# An antibody interface on antibiotic biosynthesis monooxygenase

The surface considered here belongs to an antibiotic biosynthesis monooxygenase from an Actinomycetes bacterium. It is a largely hydrophobic patch, formed by helices, a loop and neighbouring strands, with acidic side chains among the nonpolar ones. The binder covering it is an antibody Fv. All structures and mutational effects described are computational predictions, not measurements.

Target sequence: MIVISGRMRFDPAHRDHALAEIAPVVAATATEEGNVHYRYYADLEDPNVLLLFEEWRDDEALQAHFAQPYVLSFLEQLPTLGMVEASVHRYDVSTKSLMG

Starting design: VH: QVQLQQSGPGLVKPSGTLSLTCAVSGASVTLFQYWSWVRQSPGRGLEWIGGIGYYGMTNYSPSLKSRVTMSVDQPKNQFSLHLTSVTAADTAVYYCARLGISSGYWGQGTLVTVSS VL: DIQLTQSPSSLSVSVGDRVTITCRASQAIGNNLAWYQQKPGKAPKLLLYAASTLQSGVPSRFSGSGSGTDFTLTISSLQPEDFATYYCQHFNLRVFFGGGTKVEIK

The predicted pose of the binder on its target:
């Protein structure tokens, strides 16, 4: 299983537009066969900071995600959505266990 | 606007390593975009060599994959190509590019000749 | 892997002619096809993307059509500056180019 963890800061003037462009990507990603989880969350202390959490069945599923035209179109426009900071990490996960 | 400026030697000896760098202005070299190298020779037309981006994923042309390495230097706003074990067949004009589903920004091209 | 087959490989035409170039993909690619123009000694220049969307600054005499596997670039009335080589391109993490179509003066 692959986990992607992202932290992104948006310019306050662009934040609402960025959210509008993110929403259809989240909805479409949820329909992909290999997607286990894909959501953006707002940071509790700074609403201009968004956290992205993704779970993918395997690398093939993640590759298929990046082949989607709606993903490619979103990534292409992302620099114009006011993203001023970003850090994104990939985790290769051997075991996922429910704790609650 | 986005501009790509290539640098690197235009002459490489057989069995050596071809090394090119692309400096980007008007945009940041980030892993949210797709940074590619393409070459062109009379007998091959446009041939995509590889790309790096989308969370640091690398994709290389299957025919070149054993000899190709690409990298991004975010502090310098640059990305690079290394092609090892070159032969005369690798003589071509090499382009760096930011390619996407709805865009294409290209460097000026660099003629690289593989010769003694 | 996807293969893009362009035809014809070359055209000999006159100013004012209607020019049609085709591109066939080896499998369905939706509308994910771009067209490039390249003049000697220059980098390729994007003309159209998404099969039919004109890039900013491209003259309206250029048009594109198709979806799935069969695509067409049309120049409605060829101008002197349109003598060039044209490439179709598909972008899907890997990048695929057609073999090119050289449009040259008759």
């Amino acid at each position: 299983m692959i986990v992607i963890s992202g932290r992104m800061r948006f310019d306050p003037a662009h934040r609402d537009h960025a959210l509008a462009e993110i929403a259809p990507v989240v909805a479409a990603t949820a329909t992909e066969e290999g997607n286990v989880h894909y959501r953006y969350y707002a940071d509790l202390e700074d609403p201009n900071v968004l956290l992205l959490f993704e779970e993918w069945r395997d690398d093939e599923a993640l590759q298929a995600h990046f082949a989607q035209p709606y993903v490619l179109s979103f990534l292409e426009q992302l620099p114009t959505l006011g993203m001023v900071e970003a850090s994104v990490h990939r985790y290769d996960v051997s075991t996922k266990s429910l704790m609650g | 606007q986005v501009q790509l400026q290539q640098s690197g030697p235009g002459l490489v000896k057989p069995s050596g390593t071809l090394s090119l760098t692309c400096a980007v202005s008007g945009a940041s070299v980030t892993l949210f975009q797709y940074w590619s190298w393409v070459r062109q020779s009379p007998g091959r037309g446009l041939e995509w060599i590889g790309g790096i981006g989308y969370y640091g994923m690398t994709n290389y042309s299957p025919s070149l994959k054993s000899r190709v390495t690409m990298s991004v230097d975010q502090p310098k706003n640059q990305f690079s190509l290394h092609l090892t074990s070159v032969t005369a067949a690798d003589t071509a004009v090499y382009y760096c590019a930011r390619l996407g589903i709805s865009s294409g920004y290209w460097g000026q091209g660099t003629l690289v000749t593989v010769s003694s | 892997d996807i293969q893009l087959t362009q035809s014809p490989s070359s055209l000999s035409v006159s100013v004012g002619d209607r020019v049609t170039i085709t591109c066939r993909a080896s499998q369905a690619i939706g509308n994910n096809l771009a067209w490039y123009q390249q003049k000697p000694g220059k980098a390729p220049k994007l003309l159209l993307y998404a099969a039919s969307t004109l890039q900013s600054g491209v003259p309206s005499r250029f048009s594109g059509s198709g979806s799935g596997t069969d695509f067409t670039l049309t120049i409605s009335s060829l101008q002197p500056e349109d003598f060039a080589t044209y490439y179709c391109q598909h972008f899907n993490l890997r990048v695929f180019f057609g073999g090119g179509t050289k449009v040259e003066i008759k």

Binder residues carry H: for the heavy chain or L: for the light chain, and target residues have no prefix. Numbering is sequential along each chain.

In the starting model, H:F32 of CDR-H1 rests against L78, M83, A86 and V88, while H:Q33 hydrogen-bonds to the backbone of L75. In CDR-H2, H:Y54 covers F66, L72 and L75, H:M57 meets F66, and H:Y55 contacts I4, F66 and V88 and hydrogen-bonds to E54. CDR-H3 places H:I101 on P69 and L72, with H:S102 and H:S103 hydrogen-bonding to E76. From CDR-L3, L:F91, L:N92 and L:L93 touch L72, A67 and F66, respectively. Each trial modifies the working design, meaning the best sequence so far.

## The hydrophobic patch and CDR-H3

Trial 1 introduces H:F32M/Y55F/I101Y, which is predicted to make the binder hold the target more tightly. The pose shifts. H:F55, lacking the hydroxyl, gives up the bond to E54 and settles on L78, M83, A86 and V88, the former partners of H:F32, while H:M32 keeps only M83. H:Y101 stays on P69 and L72 and adds a backbone hydrogen bond to E76, and H:Y54 leaves F66 and L72. Phenylalanine plausibly suits its new nonpolar surroundings, although no single mutation can take the credit. All three enter the working design.

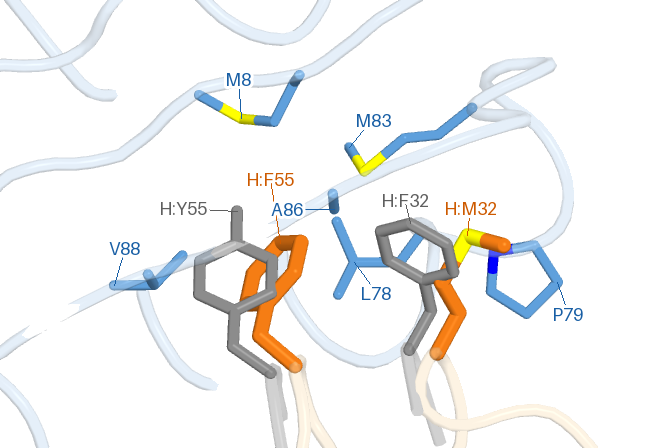
H:Y55F and H:F32M near L78, M83, A86 and V88, with the old binder laid onto the new pose, old side chains in gray, new ones in orange and target residues in blue. These views use one predicted model apiece and draw its polar contacts as dashes; some don't hold up in repeat predictions, and the text doesn't count them.

In trial 2, the binder carrying H:Y54H/Y101F and L:N31M falls far short of the working design in predicted binding. Beforehand, H:Y54 lies on L75, H:Y101 covers P69 and L72, and L:N31 of CDR-L1 grazes P69. The variant cannot be placed reliably on the target, so contacts do not reveal whether the more polar histidine, the missing hydroxyl or the methionine is responsible.

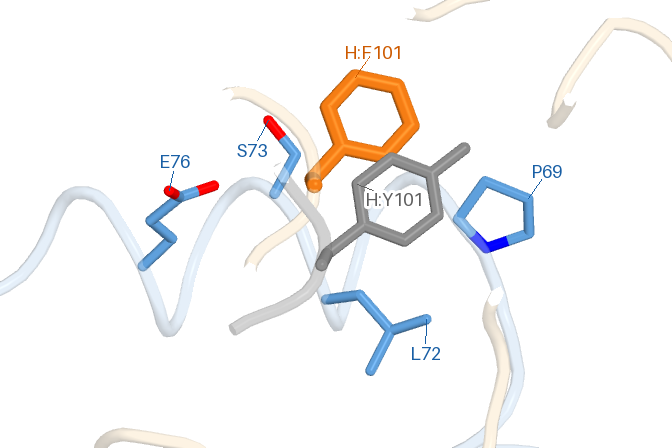
H:Y101F beside P69, L72, S73 and E76.

Predicted affinity after H:G100K/S102G, in trial 3, stands far below that of the working design. Both positions adjoin E76, which H:G100 brushes and H:S102 engages through backbone and side-chain hydrogen bonds. A lysine might seem a natural partner for glutamate, yet no dependable binding geometry emerges. Its bulk may crowd the loop, while glycine at H:102 removes a hydroxyl and adds flexibility.

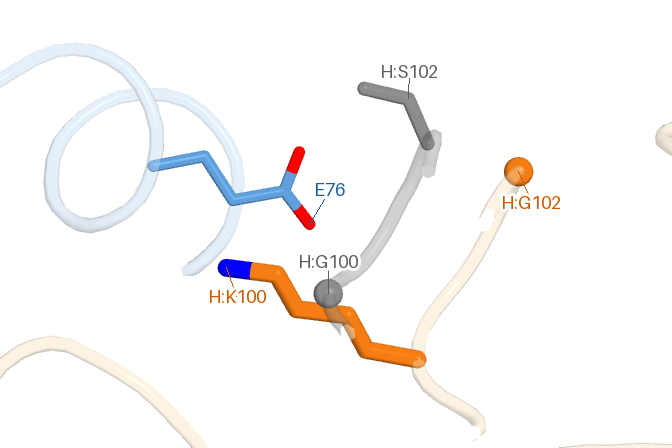
H:G100K and H:S102G beside E76.

Trial 4 tests H:Y101A/S102K, and the binder is expected to stick much less tightly. The model finds no convincing arrangement for the complex. Alanine removes the ring that covers P69 and L72, and lysine replaces a short hydrogen-bond donor to E76 with a long, mobile one. Complementary charge apparently cannot make up for these combined changes.

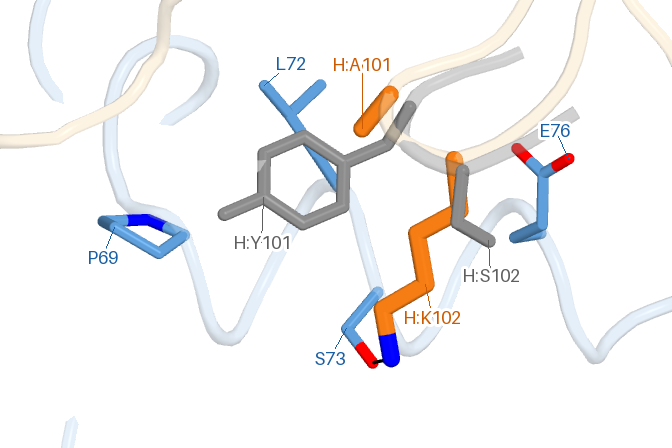
H:Y101A and H:S102K with P69, L72, S73 and E76.

## The helical face, CDR-H2 and the light chain

With H:L31F/N59Y, the binder of trial 5 outperforms the working design in predicted binding. H:N59 has no stable contact with the target, whereas the longer tyrosine reaches from CDR-H2 to hydrogen-bond with the helical residue Q63. Position H:31 in CDR-H1 makes no lasting contact as either leucine or phenylalanine. The new bond is thus the likelier explanation, though an indirect effect of H:F31 remains possible. Both mutations are carried forward.

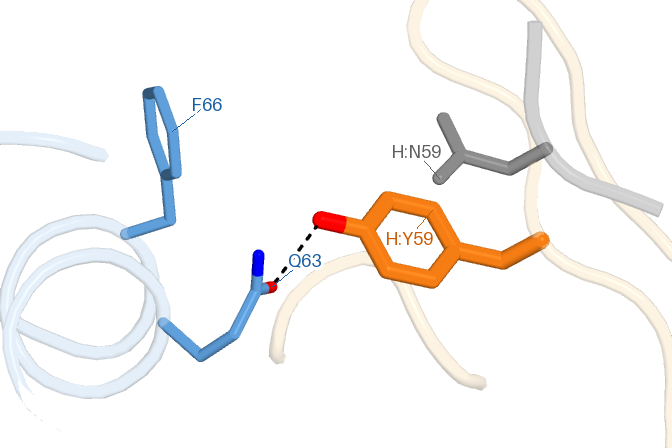
H:N59Y beside Q63 and F66.

In trial 6, computed affinity after H:Y54F/Y101M lies far below that of the working design. H:Y54, which now spans L75 and L78, retains only L75 as phenylalanine. H:M101 keeps L72 and makes a backbone hydrogen bond to E76 but loses P69. The pose also shifts, and the unmutated H:F55 trades L78, M83 and A86 for L75. Seemingly mild substitutions may therefore do harm by displacing a neighbour.

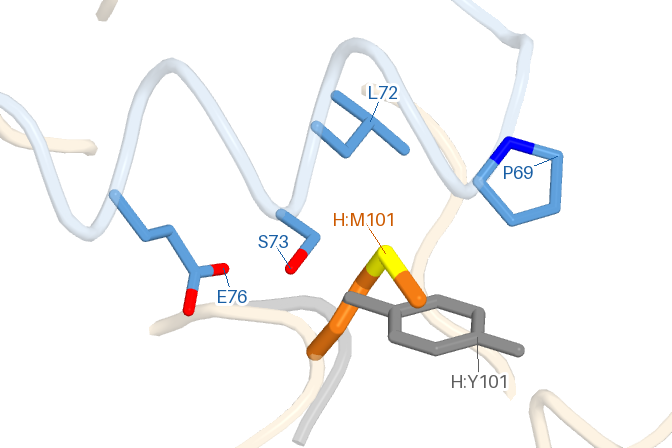
H:Y101M with P69, L72, S73 and E76.

Trial 7 combines H:G100I with L:N32E/L93E, which is predicted to loosen binding greatly. In the working design, L:L93 sits against F66 and L72, L:N32 lightly touches L72, and H:G100 skirts E76. The variant has no trustworthy placement. A carboxylate is costly to bury against nonpolar side chains, which offers one explanation, but the branched residue in CDR-H3 could also contribute.

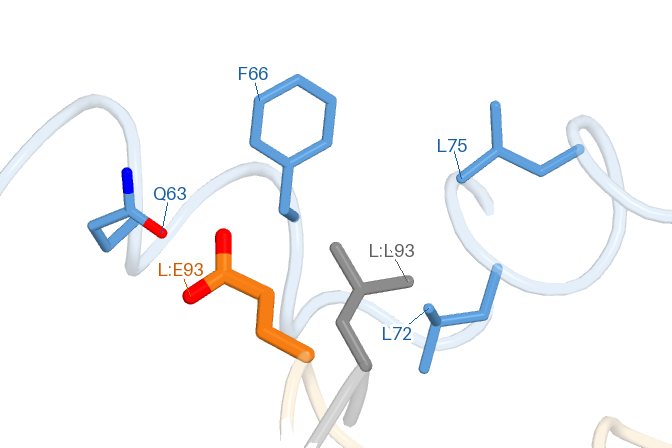
L:L93E near Q63, F66, L72 and L75, with the variant laid onto the earlier design's pose.

The binder of trial 8, carrying L:T53N/N92T, surpasses the working design in modelled binding. L:T92 rests on A67 just as the asparagine does, and position L:53 in CDR-L2 has no persistent target contact before or after. Threonine's methyl group may suit the small nonpolar alanine, but the contacts themselves do not explain the gain. Both mutations join the working design.

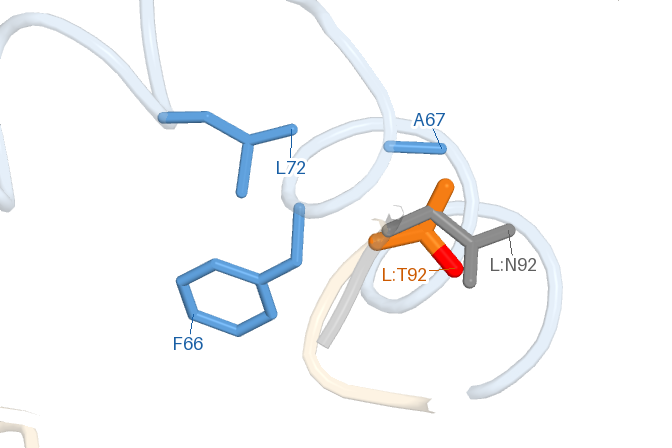
L:N92T beside F66, A67 and L72.

## The heavy-chain loops across the helices and strand

Expected affinity after H:G100A/Y101V, in trial 9, is below that of the working design. H:A100 presses on E76 where glycine only brushes it, and H:V101 holds L72 without reaching P69. H:S103 loses its backbone hydrogen bond to E76, although L:L93 gains contact with L75. The added packing seems a poor exchange for the tyrosine's coverage and the original fit around the glutamate.

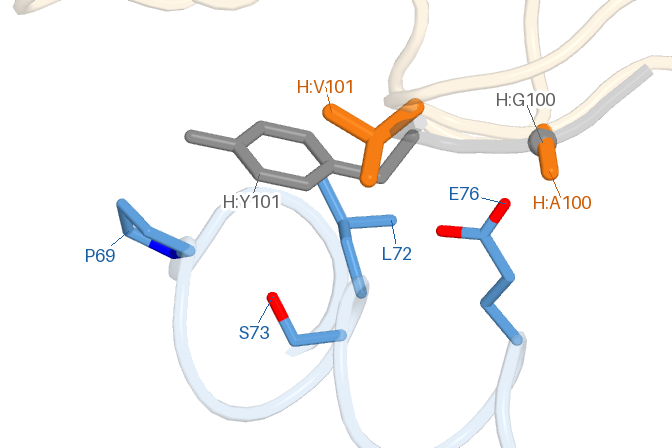
H:Y101V and H:G100A with P69, L72, S73 and E76.

Put simply, H:F55R/Y59W in trial 10 makes the binder grip far less tightly in the prediction. No reliable complex is obtained. Arginine brings a charge to the position that occupies the nonpolar cluster of L78, M83, A86 and V88, while tryptophan removes the phenol that bonds to Q63. Either change could account for the loss.

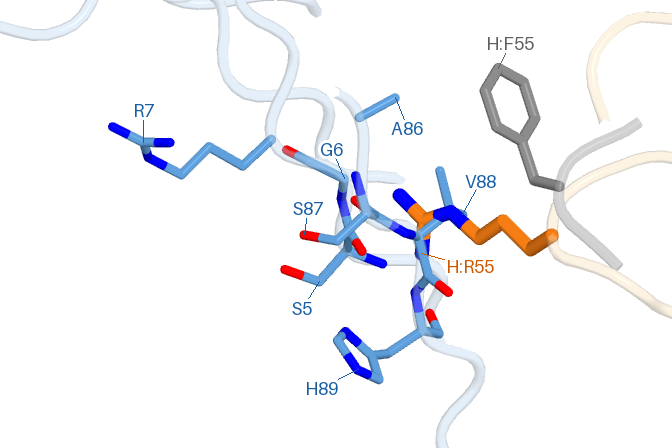
H:F55R near R7, A86, V88 and H89, with the variant laid onto the earlier design's pose.

In trial 11, the binder bearing H:Y54Q/Y59L trails the working design by a wide margin in computed binding. H:Q54 keeps L75 but releases L78, and H:L59 loses Q63 without finding another steady partner. H:F55 again leaves L78, M83 and A86. Because this also happens in trial 6, H:Y54 may help hold its neighbour in place, although neither trial changes it alone.

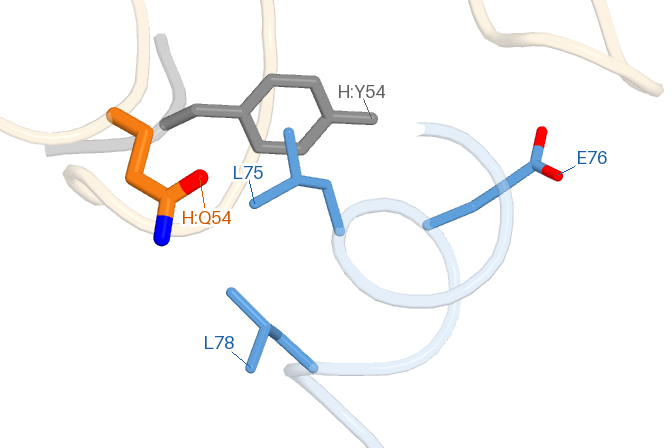
H:Y54Q beside L75, E76 and L78.

Trial 12 introduces H:Q33L/Y101W, after which predicted affinity stands below that of the working design. H:Q33 by now lies against P79, and leucine preserves that contact. H:W101 retains P69 and L72, extends to S73 and E76, and adds a backbone hydrogen bond to E76. These contacts leave the decline unexplained, and they show that a broader footprint need not be a more favorable one.

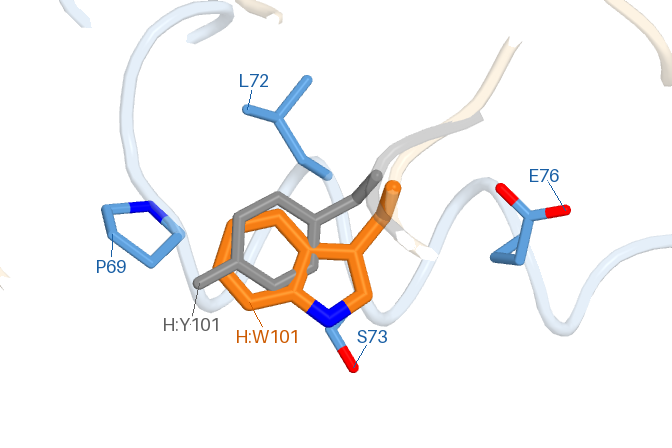
H:Y101W with P69, L72, S73 and E76.

## The polar residues E76 and Q63 and their surroundings

H:S103D with L:T92V, in trial 13, is expected to weaken the binder's hold severely. H:S103 normally hydrogen-bonds to E76 through backbone and side chain, and L:T92 touches A67, but the variant's position on the target is uncertain. Valine is close to threonine in shape, whereas aspartate sets one negative charge beside another. Repulsion from E76 is therefore the more plausible cause.

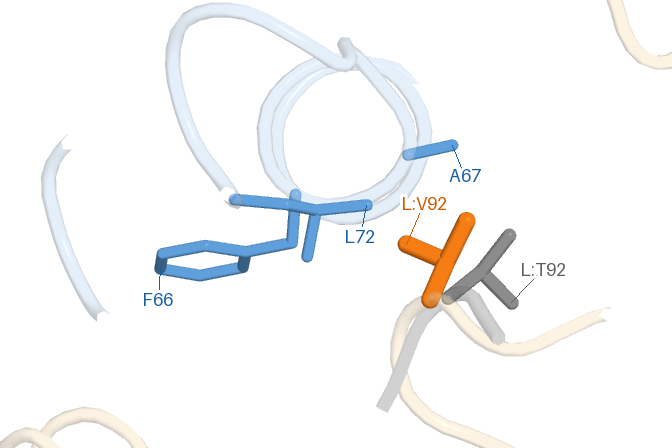
L:T92V near F66, A67 and L72, with the variant laid onto the earlier design's pose.

Carrying H:Y54K/M57L/G100I, the binder of trial 14 greatly underperforms the working design in predicted binding. The mutations affect the ring on L75 and L78, the methionine on F66 and the glycine beside E76, and no credible pose results. Lysine is probably ill suited to the leucines. H:G100I also recurs from trial 7, consistent with limited room in CDR-H3, while H:M57L cannot be judged separately.

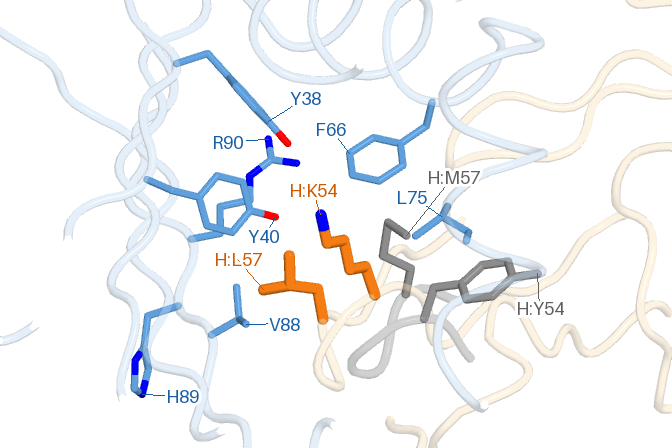
H:Y54K and H:M57L with target residues including F66, L75 and V88.

Modelled affinity after H:Q33S/Y59N/S102R, in trial 15, falls far below that of the working design. The shorter H:S33 and H:N59 scarcely reach P79 and Q63, respectively, and H:R102 lies against E76 without the serine's hydrogen bonds. Elsewhere, H:Y101 loses P69, H:S103 its backbone bond to E76, and L:L93 its contact with L72. As in trials 3 and 4, a positive charge near E76 brings no evident rescue.

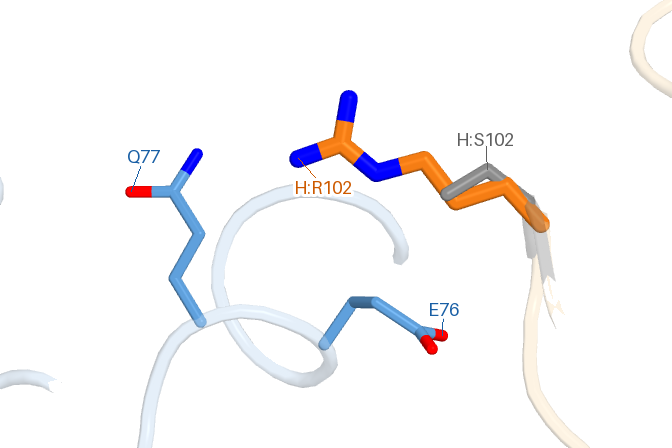
H:S102R beside E76 and Q77.

Trial 16 makes the mutations H:Y59W/S103A, and the binder is predicted to stick less tightly. H:W59 lies on F66 instead of bonding to Q63. H:A103 preserves the backbone hydrogen bond to E76 but has no hydroxyl for the side-chain one. Nonpolar packing appears not to repay the loss of these polar interactions.

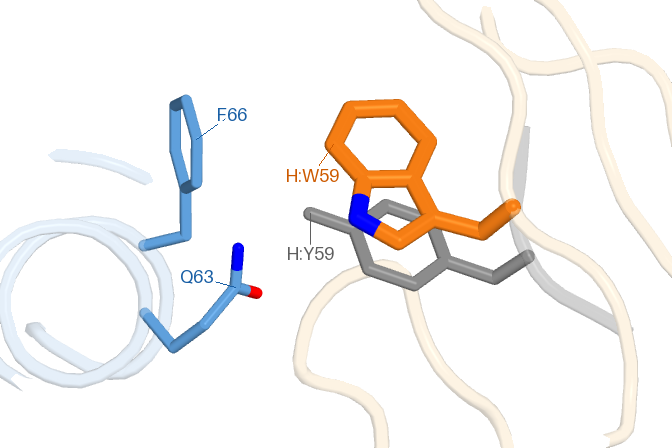
H:Y59W beside Q63 and F66.

In trial 17, the binder with H:Y59G/S103G does far worse than the working design in computed binding. Neither glycine maintains contact with the target, so the bonds from these positions to Q63 and E76 disappear. H:M57 gains L62, but H:Q33 leaves P79, H:Y101 leaves P69 and L:L93 leaves L72. The loss exceeds that at the same positions in trial 16, perhaps because glycine also loosens the loops.

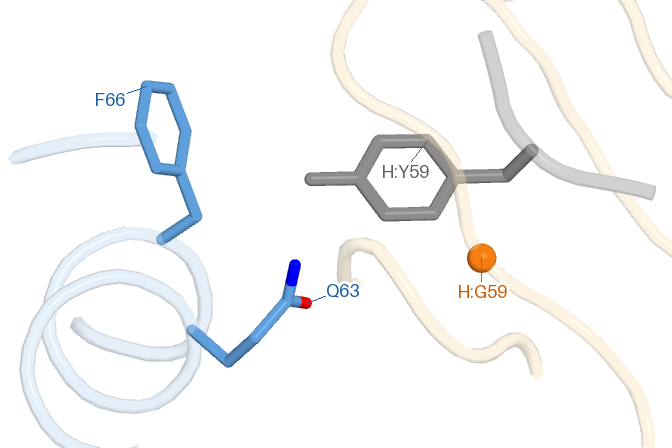
H:Y59G beside Q63 and F66.

## The interface as a whole

The best design is that of trial 8, which combines H:L31F/F32M/Y55F/N59Y/I101Y with L:T53N/N92T. Its predicted binding is far better than that of the starting design, and its interface is modelled with moderate confidence.

Final design: VH: QVQLQQSGPGLVKPSGTLSLTCAVSGASVTFMQYWSWVRQSPGRGLEWIGGIGYFGMTYYSPSLKSRVTMSVDQPKNQFSLHLTSVTAADTAVYYCARLGYSSGYWGQGTLVTVSS VL: DIQLTQSPSSLSVSVGDRVTITCRASQAIGNNLAWYQQKPGKAPKLLLYAASNLQSGVPSRFSGSGSGTDFTLTISSLQPEDFATYYCQHFTLRVFFGGGTKVEIK

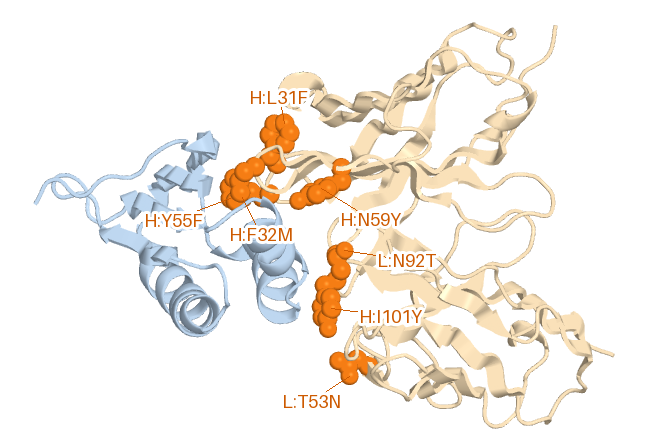
The whole final complex, with the target in pale blue, the binder in pale orange and side chains that differ from the start as orange spheres.

Since every trial changes several residues, preferences at single positions remain inferences. On the hydrophobic patch, the predictions favor phenylalanine at H:55 against L78, M83, A86 and V88, flanked by tyrosine at H:54 on L75 and L78 and methionine at H:32 on L78, P79 and M83. Along the helical face, they favor tyrosine at H:101 over P69 and L72, nonpolar side chains at H:57, L:91 and L:93 around F66 and L72, and threonine at L:92 beside A67. The polar sites appear best served by neutral hydroxyl groups: a tyrosine at H:59 that reaches Q63, and serines at H:102 and H:103 that hold E76, with glycine retained at H:100.

The predictions disfavor designs that put charge against the hydrophobic surface, replace the serines around E76 with charged residues of either sign, or strip away the hydroxyls that meet Q63 and E76. They also argue against adding a side chain at H:100 or exchanging the tyrosines at H:54, H:59 and H:101, even for other aromatic residues.